Our target is Protease synthase and sporulation negative regulatory protein PAI 1, from Bacillota.

Here is its sequence: MDKVNIRECKYEDLIKVEKLQRKWANEDITYGFVPAKLSYLESKLGKYFLVAELDNNIIGFVYGTIHEAKNMSIIPNGQFYIEIDDIYILAESRKKGLGSILLDKILEVAKENGIEKSLVYSATKDMDNVIDFYKKHNYKTWYIQMFKD

And here is our starting antibody Fv, numbered sequentially along each chain: VH: QVQLVQSGGEVKKPGASVKVSCKASGYDLDEYDMSWVRQAPGQGLEWMGWIFTYNGKTNYEQKFQGRVTMTTDTSTGTAYMELRSLTSDDTAVYYCARGLEQRRYPFDPDAMGVWGQGTTVTVSS VL: DIQLTQSPDSLAVSLGERATINCKSSQSVLWGPREKNLLAWYQQKPGQPPKLLIYWAYSRHSGVPDRFSGSGSGTDFTLTISSLQAEDVAVYYCQQYYSFPFTFGGGTKVDIK

Computed backbone of the complex, before any changes:
Amino acid sequence: MDKVNIRECKYEDLIKVEKLQRKWANEDITYGFVPAKLSYLESKLGKYFLVAELDNNIIGFVYGTIHEAKNMSIIPNGQFYIEIDDIYILAESRKKGLGSILLDKILEVAKENGIEKSLVYSATKDMDNVIDFYKKHNYKTWYIQMFKD
Amino acid sequence: QVQLVQSGGEVKKPGASVKVSCKASGYDLDEYDMSWVRQAPGQGLEWMGWIFTYNGKTNYEQKFQGRVTMTTDTSTGTAYMELRSLTSDDTAVYYCARGLEQRRYPFDPDAMGVWGQGTTVTVSS
Amino acid sequence: DIQLTQSPDSLAVSLGERATINCKSSQSVLWGPREKNLLAWYQQKPGQPPKLLIYWAYSRHSGVPDRFSGSGSGTDFTLTISSLQAEDVAVYYCQQYYSFPFTFGGGTKVDIK
Repeated sequence: MDKVNIRECKYEDLIKVEKLQRKWANEDITYGFVPAKLSYLESKLGKYFLVAELDNNIIGFVYGTIHEAKNMSIIPNGQFYIEIDDIYILAESRKKGLGSILLDKILEVAKENGIEKSLVYSATKDMDNVIDFYKKHNYKTWYIQMFKD
Repeated sequence: QVQLVQSGGEVKKPGASVKVSCKASGYDLDEYDMSWVRQAPGQGLEWMGWIFTYNGKTNYEQKFQGRVTMTTDTSTGTAYMELRSLTSDDTAVYYCARGLEQRRYPFDPDAMGVWGQGTTVTVSS
Repeated sequence: DIQLTQSPDSLAVSLGERATINCKSSQSVLWGPREKNLLAWYQQKPGQPPKLLIYWAYSRHSGVPDRFSGSGSGTDFTLTISSLQAEDVAVYYCQQYYSFPFTFGGGTKVDIK
């Protein structure tokens, strides 16, 4: 019944994605989060910037960047990987598997271009759930950074 | 196209203050962090402090704590560095320097990719 | 605070020859989260502001000629100019941006022999 369309982000979608960035900031769920501006989002347009669309509304997005590995302990020099830069689902649309659908799709697009390795970094205030999410997608923990007040 | 244009040189007496401006053009000031660096005549580079221009968070080198203030005015796209209680040891060229990459997280350190032309401050009695 | 020691203080190299500048850090500048060495190299010509050459110890900034390369890891870093040109006469600074306060090396003056 719910027909969510996962597609490449278009220029005309950027205002709506920027609004979601501000909603993410206002939720205060990520340490030090700065919402992306239109110019930054425009620079990310391409096959690695996807939106989740429902009834002409953008309810989530993901984008990533392709990097060549150099001097990393987990990826051999010269191999390419996709870093997931931001992934976000509108709060009222969460817990319906949309985050997994977005992640699966961007990884599928990367694989179609010969890129099978991926990294993510998170400063989430809900680390246990974020770790569980990525482990469900076969990510392994590389390191954890912790602080004490 | 991307450019940092600083205010003109100044001559000051000991005990005075100086406020150097740094006008950003070709980008939005609050998209990148900024450092201030000075260079005394014939000497090397000395980092003074850093400001995360999005929220105004600062980190000052200890020798300047209490007499330096770094601020921004996003409506004019201008960053400022004010140094108070000047002595002759403060005679230097003062540079503003923008971070290399657009900063999404204030905890990610960055190199200094774009530099202003410098402002000469001379402190003499 | 992380101290950076450059060597030599000055260097004279014939045109077209290789120039090598060393920078030693008092502590590792390897950023664990991304496994990047947070060390930069700057070029400064008389009367000009510094210009970024290298970041992450070995990545050339946009527009920097291929003859400039950086290497090293942890505490020991090198800037190499593979074939010195007349316009490369300058003072070169290393800088760590691993932790506050950011610090610069003392500089290395490169001249033509």

Every structure and outcome we discuss comes from computational prediction of the interface, rather than from measurement.

With heavy-chain F107T and light-chain P33S, predicted binding weakens. In the starting antibody, Phe107 only grazes target Gly32, while Pro33 rests against target Tyr143 and hydrogen bonds to it through the backbone. Small polar side chains may supply too little packing surface, but the variant cannot be placed reliably, and we cannot separate the mutations. The start remains the incumbent, our best design so far.

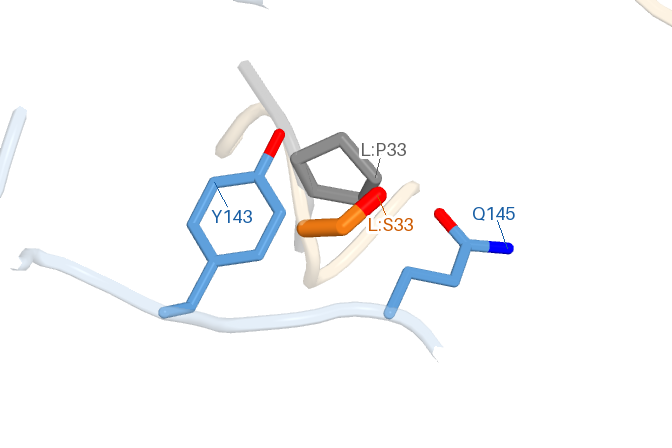
Light-chain P33S appears beside target Tyr143 and Gln145, with the old side chain gray, the new one orange and the target's residues blue. Here and below, any dashes link polar atoms that lie close in one sampled model; the description keeps to bonds found in a majority of the models.

For the design with heavy-chain Y105N and light-chain P33W, the computed strength of binding shrinks. Tyr105 lies against target Thr30 and Phe33, and asparagine takes its ring away, while tryptophan puts bulk where the compact proline meets target Tyr143. Either could hurt, but we have no trustworthy pose to tell us, and we keep neither.

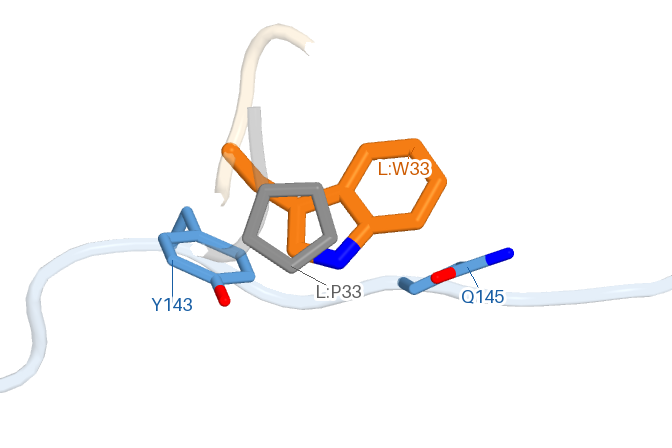
Light-chain P33W is shown with target Tyr143 and Gln145.

We assess heavy-chain E31D with heavy-chain Q102H, and the binder is predicted to underperform the incumbent. Glu31 hydrogen bonds to target Ser39, and Gln102 sits against target Tyr40. The shorter aspartate may not reach, or histidine's ring may fit poorly, though the new geometry is uncertain. We discard both.

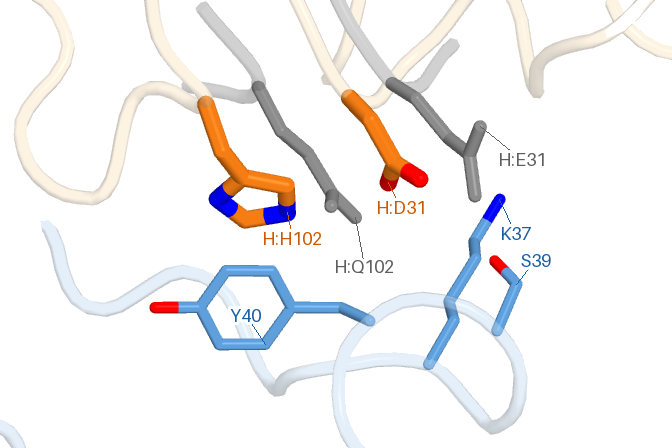
Heavy-chain E31D and Q102H are shown with target Lys37, Ser39 and Tyr40.

Take heavy-chain F52L with heavy-chain P106V: predicted affinity is higher than the incumbent's. In CDR-H2, Leu52 gives up phenylalanine's contact with target Val34. In CDR-H3, where proline has no lasting contact, Val106 settles against target Gly32 and forms a backbone-to-backbone hydrogen bond with it. Valine has the backbone NH that proline lacks, which may matter, although this pair cannot assign credit. Heavy-chain Gln102 also gains a hydrogen bond to the backbone of target Tyr40. Both mutations go forward.

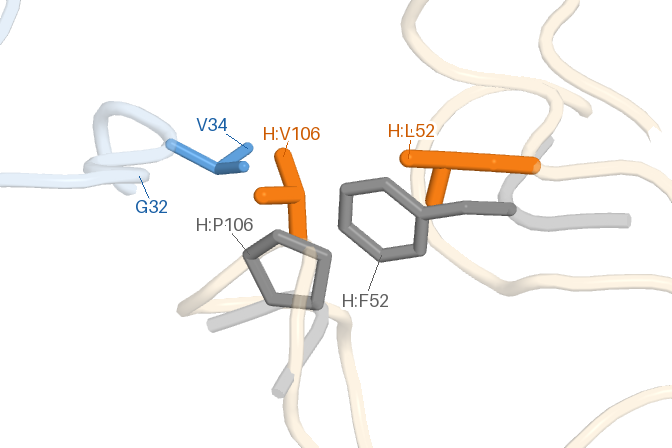
Heavy-chain P106V and F52L are shown with target Gly32 and Val34.

With heavy-chain Q102E, modelled binding weakens sharply. The incumbent's glutamine hydrogen bonds to target Ser39 and to the backbone of target Tyr40, and also leans on that tyrosine. Glutamate has nearly the same shape, yet gives no dependable pose. It is charged and cannot donate a hydrogen bond, so the neutral amide probably matters. Gln102 stays.

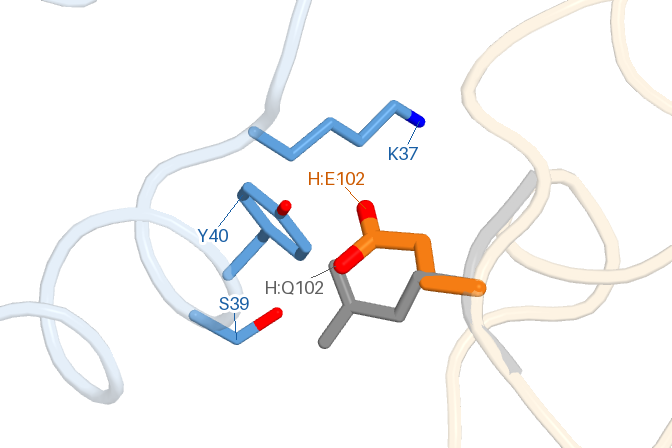
Heavy-chain Q102E is shown with target Lys37, Ser39 and Tyr40.

For the heavy-chain V106P design, the expected strength of binding shrinks. The restored proline touches target Tyr31, Gly32 and Ala123, but loses the backbone hydrogen bond to Gly32. Its heavy-chain neighbors shift too: Tyr105 gains contact with target Thr30 and a hydrogen bond to target Asp86, Gln102 loses its bond to target Tyr40, and Arg103 leaves target Val34. This reversal isolates the value of Val106, which we keep, and suggests that backbone pairing outweighs broader packing here.

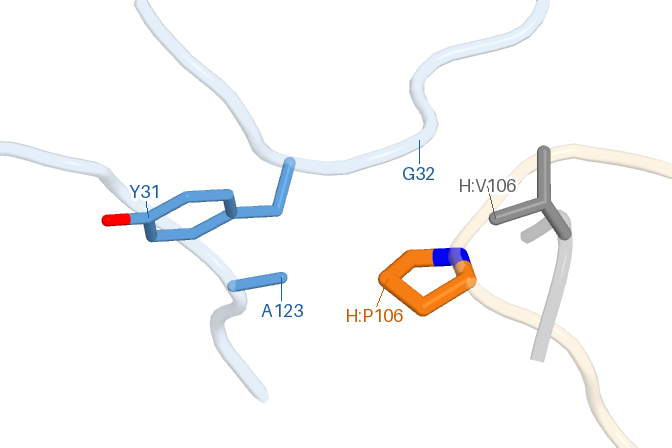
Heavy-chain V106P is shown with target Tyr31, Gly32 and Ala123, the old binder laid onto the new pose.

We assess light-chain G32L, and the binder is predicted to outperform the incumbent. This CDR-L1 glycine has no stable contact, and leucine merely brushes target Tyr143, while heavy-chain Gln102 loses its bond to the backbone of target Tyr40. The contacts do not explain the gain. We carry Leu32 forward.

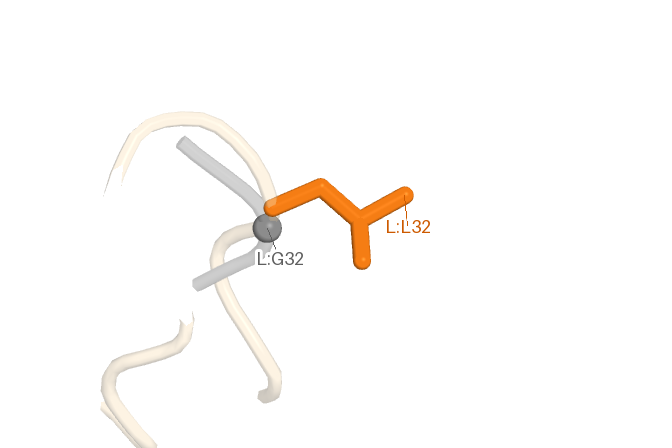
Light-chain G32L is shown, with no target residue close enough to draw.

Take heavy-chain Q102L: computed affinity is far lower than the incumbent's. Glutamine both hydrogen bonds to target Ser39 and lies against target Tyr40. Leucine could in principle do the packing, but its side chain cannot hydrogen bond, and no reliable pose emerges. Again the amide seems important, and we retain it.

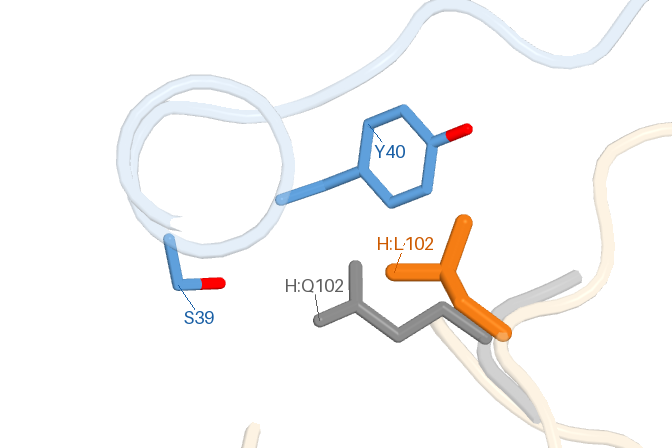
Heavy-chain Q102L is shown with target Ser39 and Tyr40.

With heavy-chain R103P and light-chain L32F, predicted binding improves. Arg103 presses against target Val34, whereas proline only skims it, though it may stiffen CDR-H3. Phe32 turns leucine's glancing contact into aromatic packing with target Trp142 and Tyr143. Meanwhile, light-chain Pro33 picks up target Tyr121, and heavy-chain Tyr105 trades target Phe33 for target Gly32. Either mutation could be responsible, and both enter the incumbent.

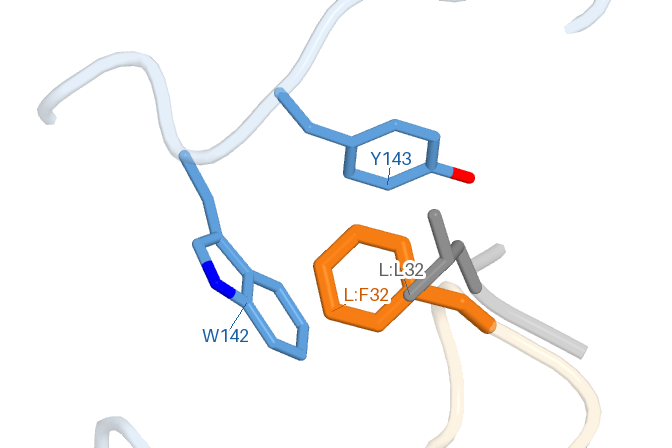
Light-chain L32F is shown with target Trp142 and Tyr143.

For the design with heavy-chain D30Y and light-chain R34F, the modelled strength of binding shrinks greatly. Asp30 forms a salt bridge with target Lys37, and Arg34 forms one with target Glu83 while lying along target Tyr121. Afterwards, Tyr30 still touches the lysine and Phe34 the tyrosine, but the salt bridges are gone. Packing apparently cannot replace charge pairing at one or both sites, so the charged residues stay.

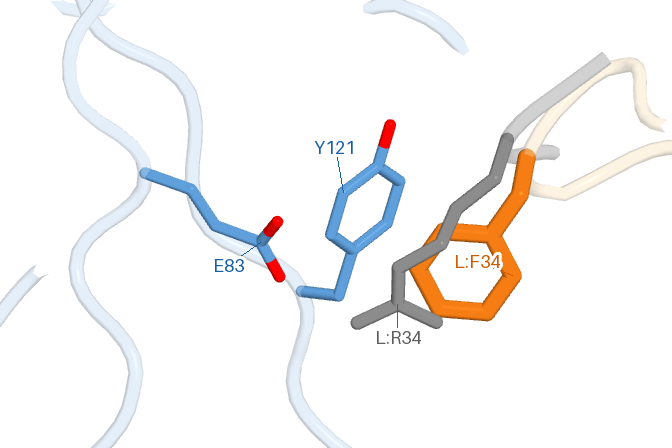
Light-chain R34F is shown with target Glu83 and Tyr121.

We assess heavy-chain F107W with heavy-chain G113A, and the binder is predicted to perform like the incumbent. Neither original residue holds a steady contact, and Ala113 makes none either. The larger Trp107 reaches target Tyr31, Gly32 and Ala123, and heavy-chain Tyr105 regains target Phe33, but light-chain Pro33 loses its packing with target Tyr121 and Tyr143. Perhaps the gains and losses cancel. The incumbent stands.

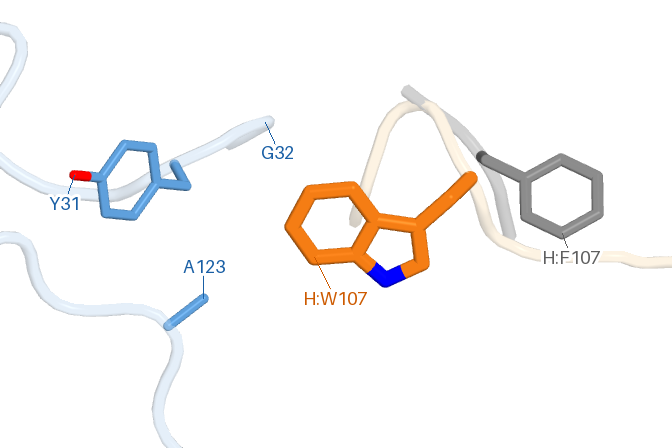
Heavy-chain F107W is shown with target Tyr31, Gly32 and Ala123.

Take heavy-chain Q102P with light-chain F32G: expected affinity is far lower than the incumbent's. Pro102 still meets target Tyr40 but loses the hydrogen bond to target Ser39. Light-chain Gly32 gives up target Trp142 and scarcely reaches target Tyr143, and neighboring Pro33 loses target Tyr121. The drop fits the earlier sensitivity of Gln102, although this design alone cannot divide the blame. We adopt neither mutation.

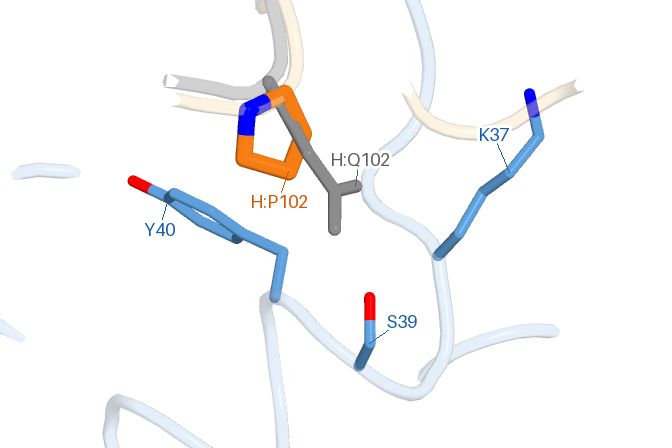
Heavy-chain Q102P is shown with target Lys37, Ser39 and Tyr40.

With light-chain F32A, predicted binding holds steady. Alanine abandons the ring's contacts with target Trp142 and Tyr143, and light-chain Pro33 again loses target Tyr121. That aromatic packing therefore seems dispensable, which hints that heavy-chain R103P contributes to the earlier paired gain. With no improvement, Phe32 remains.

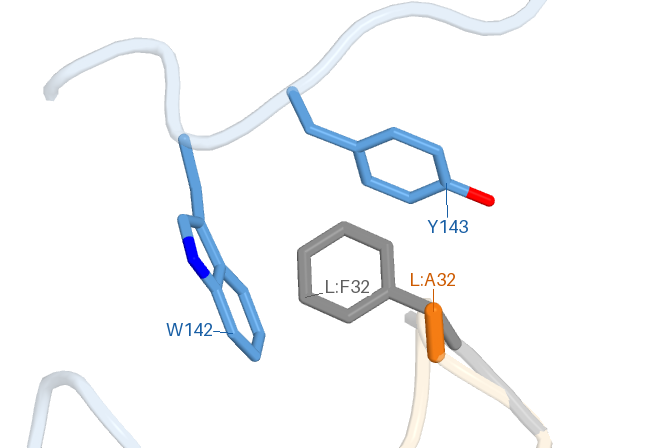
Light-chain F32A is shown with target Trp142 and Tyr143.

For the design with light-chain F32G and light-chain Y58F, the computed strength of binding persists. Glycine loses target Trp142 and keeps only a faint touch on target Tyr143. In CDR-L2, Phe58 rests against target Lys70 just as tyrosine does, suggesting that the hydroxyl adds little. Since F32G is tolerated here, heavy-chain Q102P is the likelier cause of the large loss when those two are combined. The incumbent is unchanged.

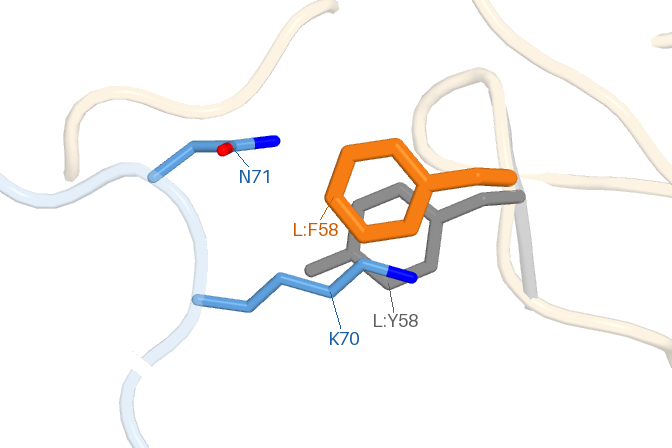
Light-chain Y58F is shown with target Lys70 and Asn71.

Our best design overall therefore carries heavy-chain F52L, R103P and P106V together with light-chain G32F, and it is predicted to bind far better than the start, with a confidently modelled interface.

Here is its sequence: VH: QVQLVQSGGEVKKPGASVKVSCKASGYDLDEYDMSWVRQAPGQGLEWMGWILTYNGKTNYEQKFQGRVTMTTDTSTGTAYMELRSLTSDDTAVYYCARGLEQPRYVFDPDAMGVWGQGTTVTVSS VL: DIQLTQSPDSLAVSLGERATINCKSSQSVLWFPREKNLLAWYQQKPGQPPKLLIYWAYSRHSGVPDRFSGSGSGTDFTLTISSLQAEDVAVYYCQQYYSFPFTFGGGTKVDIK

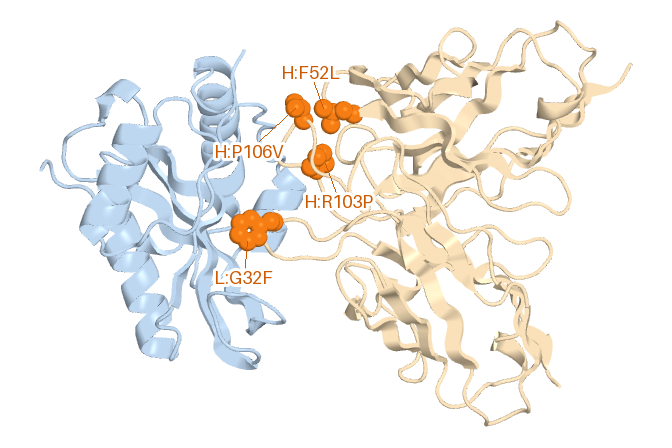
The whole final complex is shown with the target pale blue, the binder pale orange and the side chains that differ from the start as orange spheres.

So what does this target want from a binder? The predictions favor a heavy-chain CDR-H3 with well-placed hydrogen bonds: glutamine at 102 for target Ser39 and Tyr40, and a residue such as valine at 106, whose backbone can pair with target Gly32. Proline is accommodated at 103. Heavy-chain Arg104 looks central, hydrogen bonding to target Gln21, Tyr63 and Val34 and forming a salt bridge with target Asp86, though no mutation tests it.

Around that loop, the predictions favor complementary charges, with heavy-chain Asp30 facing target Lys37 and light-chain Arg34 facing target Glu83. They also favor keeping heavy-chain Glu31 and Tyr105 and light-chain Pro33, although the evidence for all these positions comes from paired mutations. Light-chain Glu35, also untested, hydrogen bonds to target Ser73. In the best design, light-chain position 32 accepts small or aromatic residues, and light-chain position 58 appears to accept phenylalanine.

The predictions argue against replacing heavy-chain Gln102, putting proline at heavy-chain 106, or trading Asp30 and Arg34 together for aromatic rings. Extra packing alone does not reliably raise the expected affinity.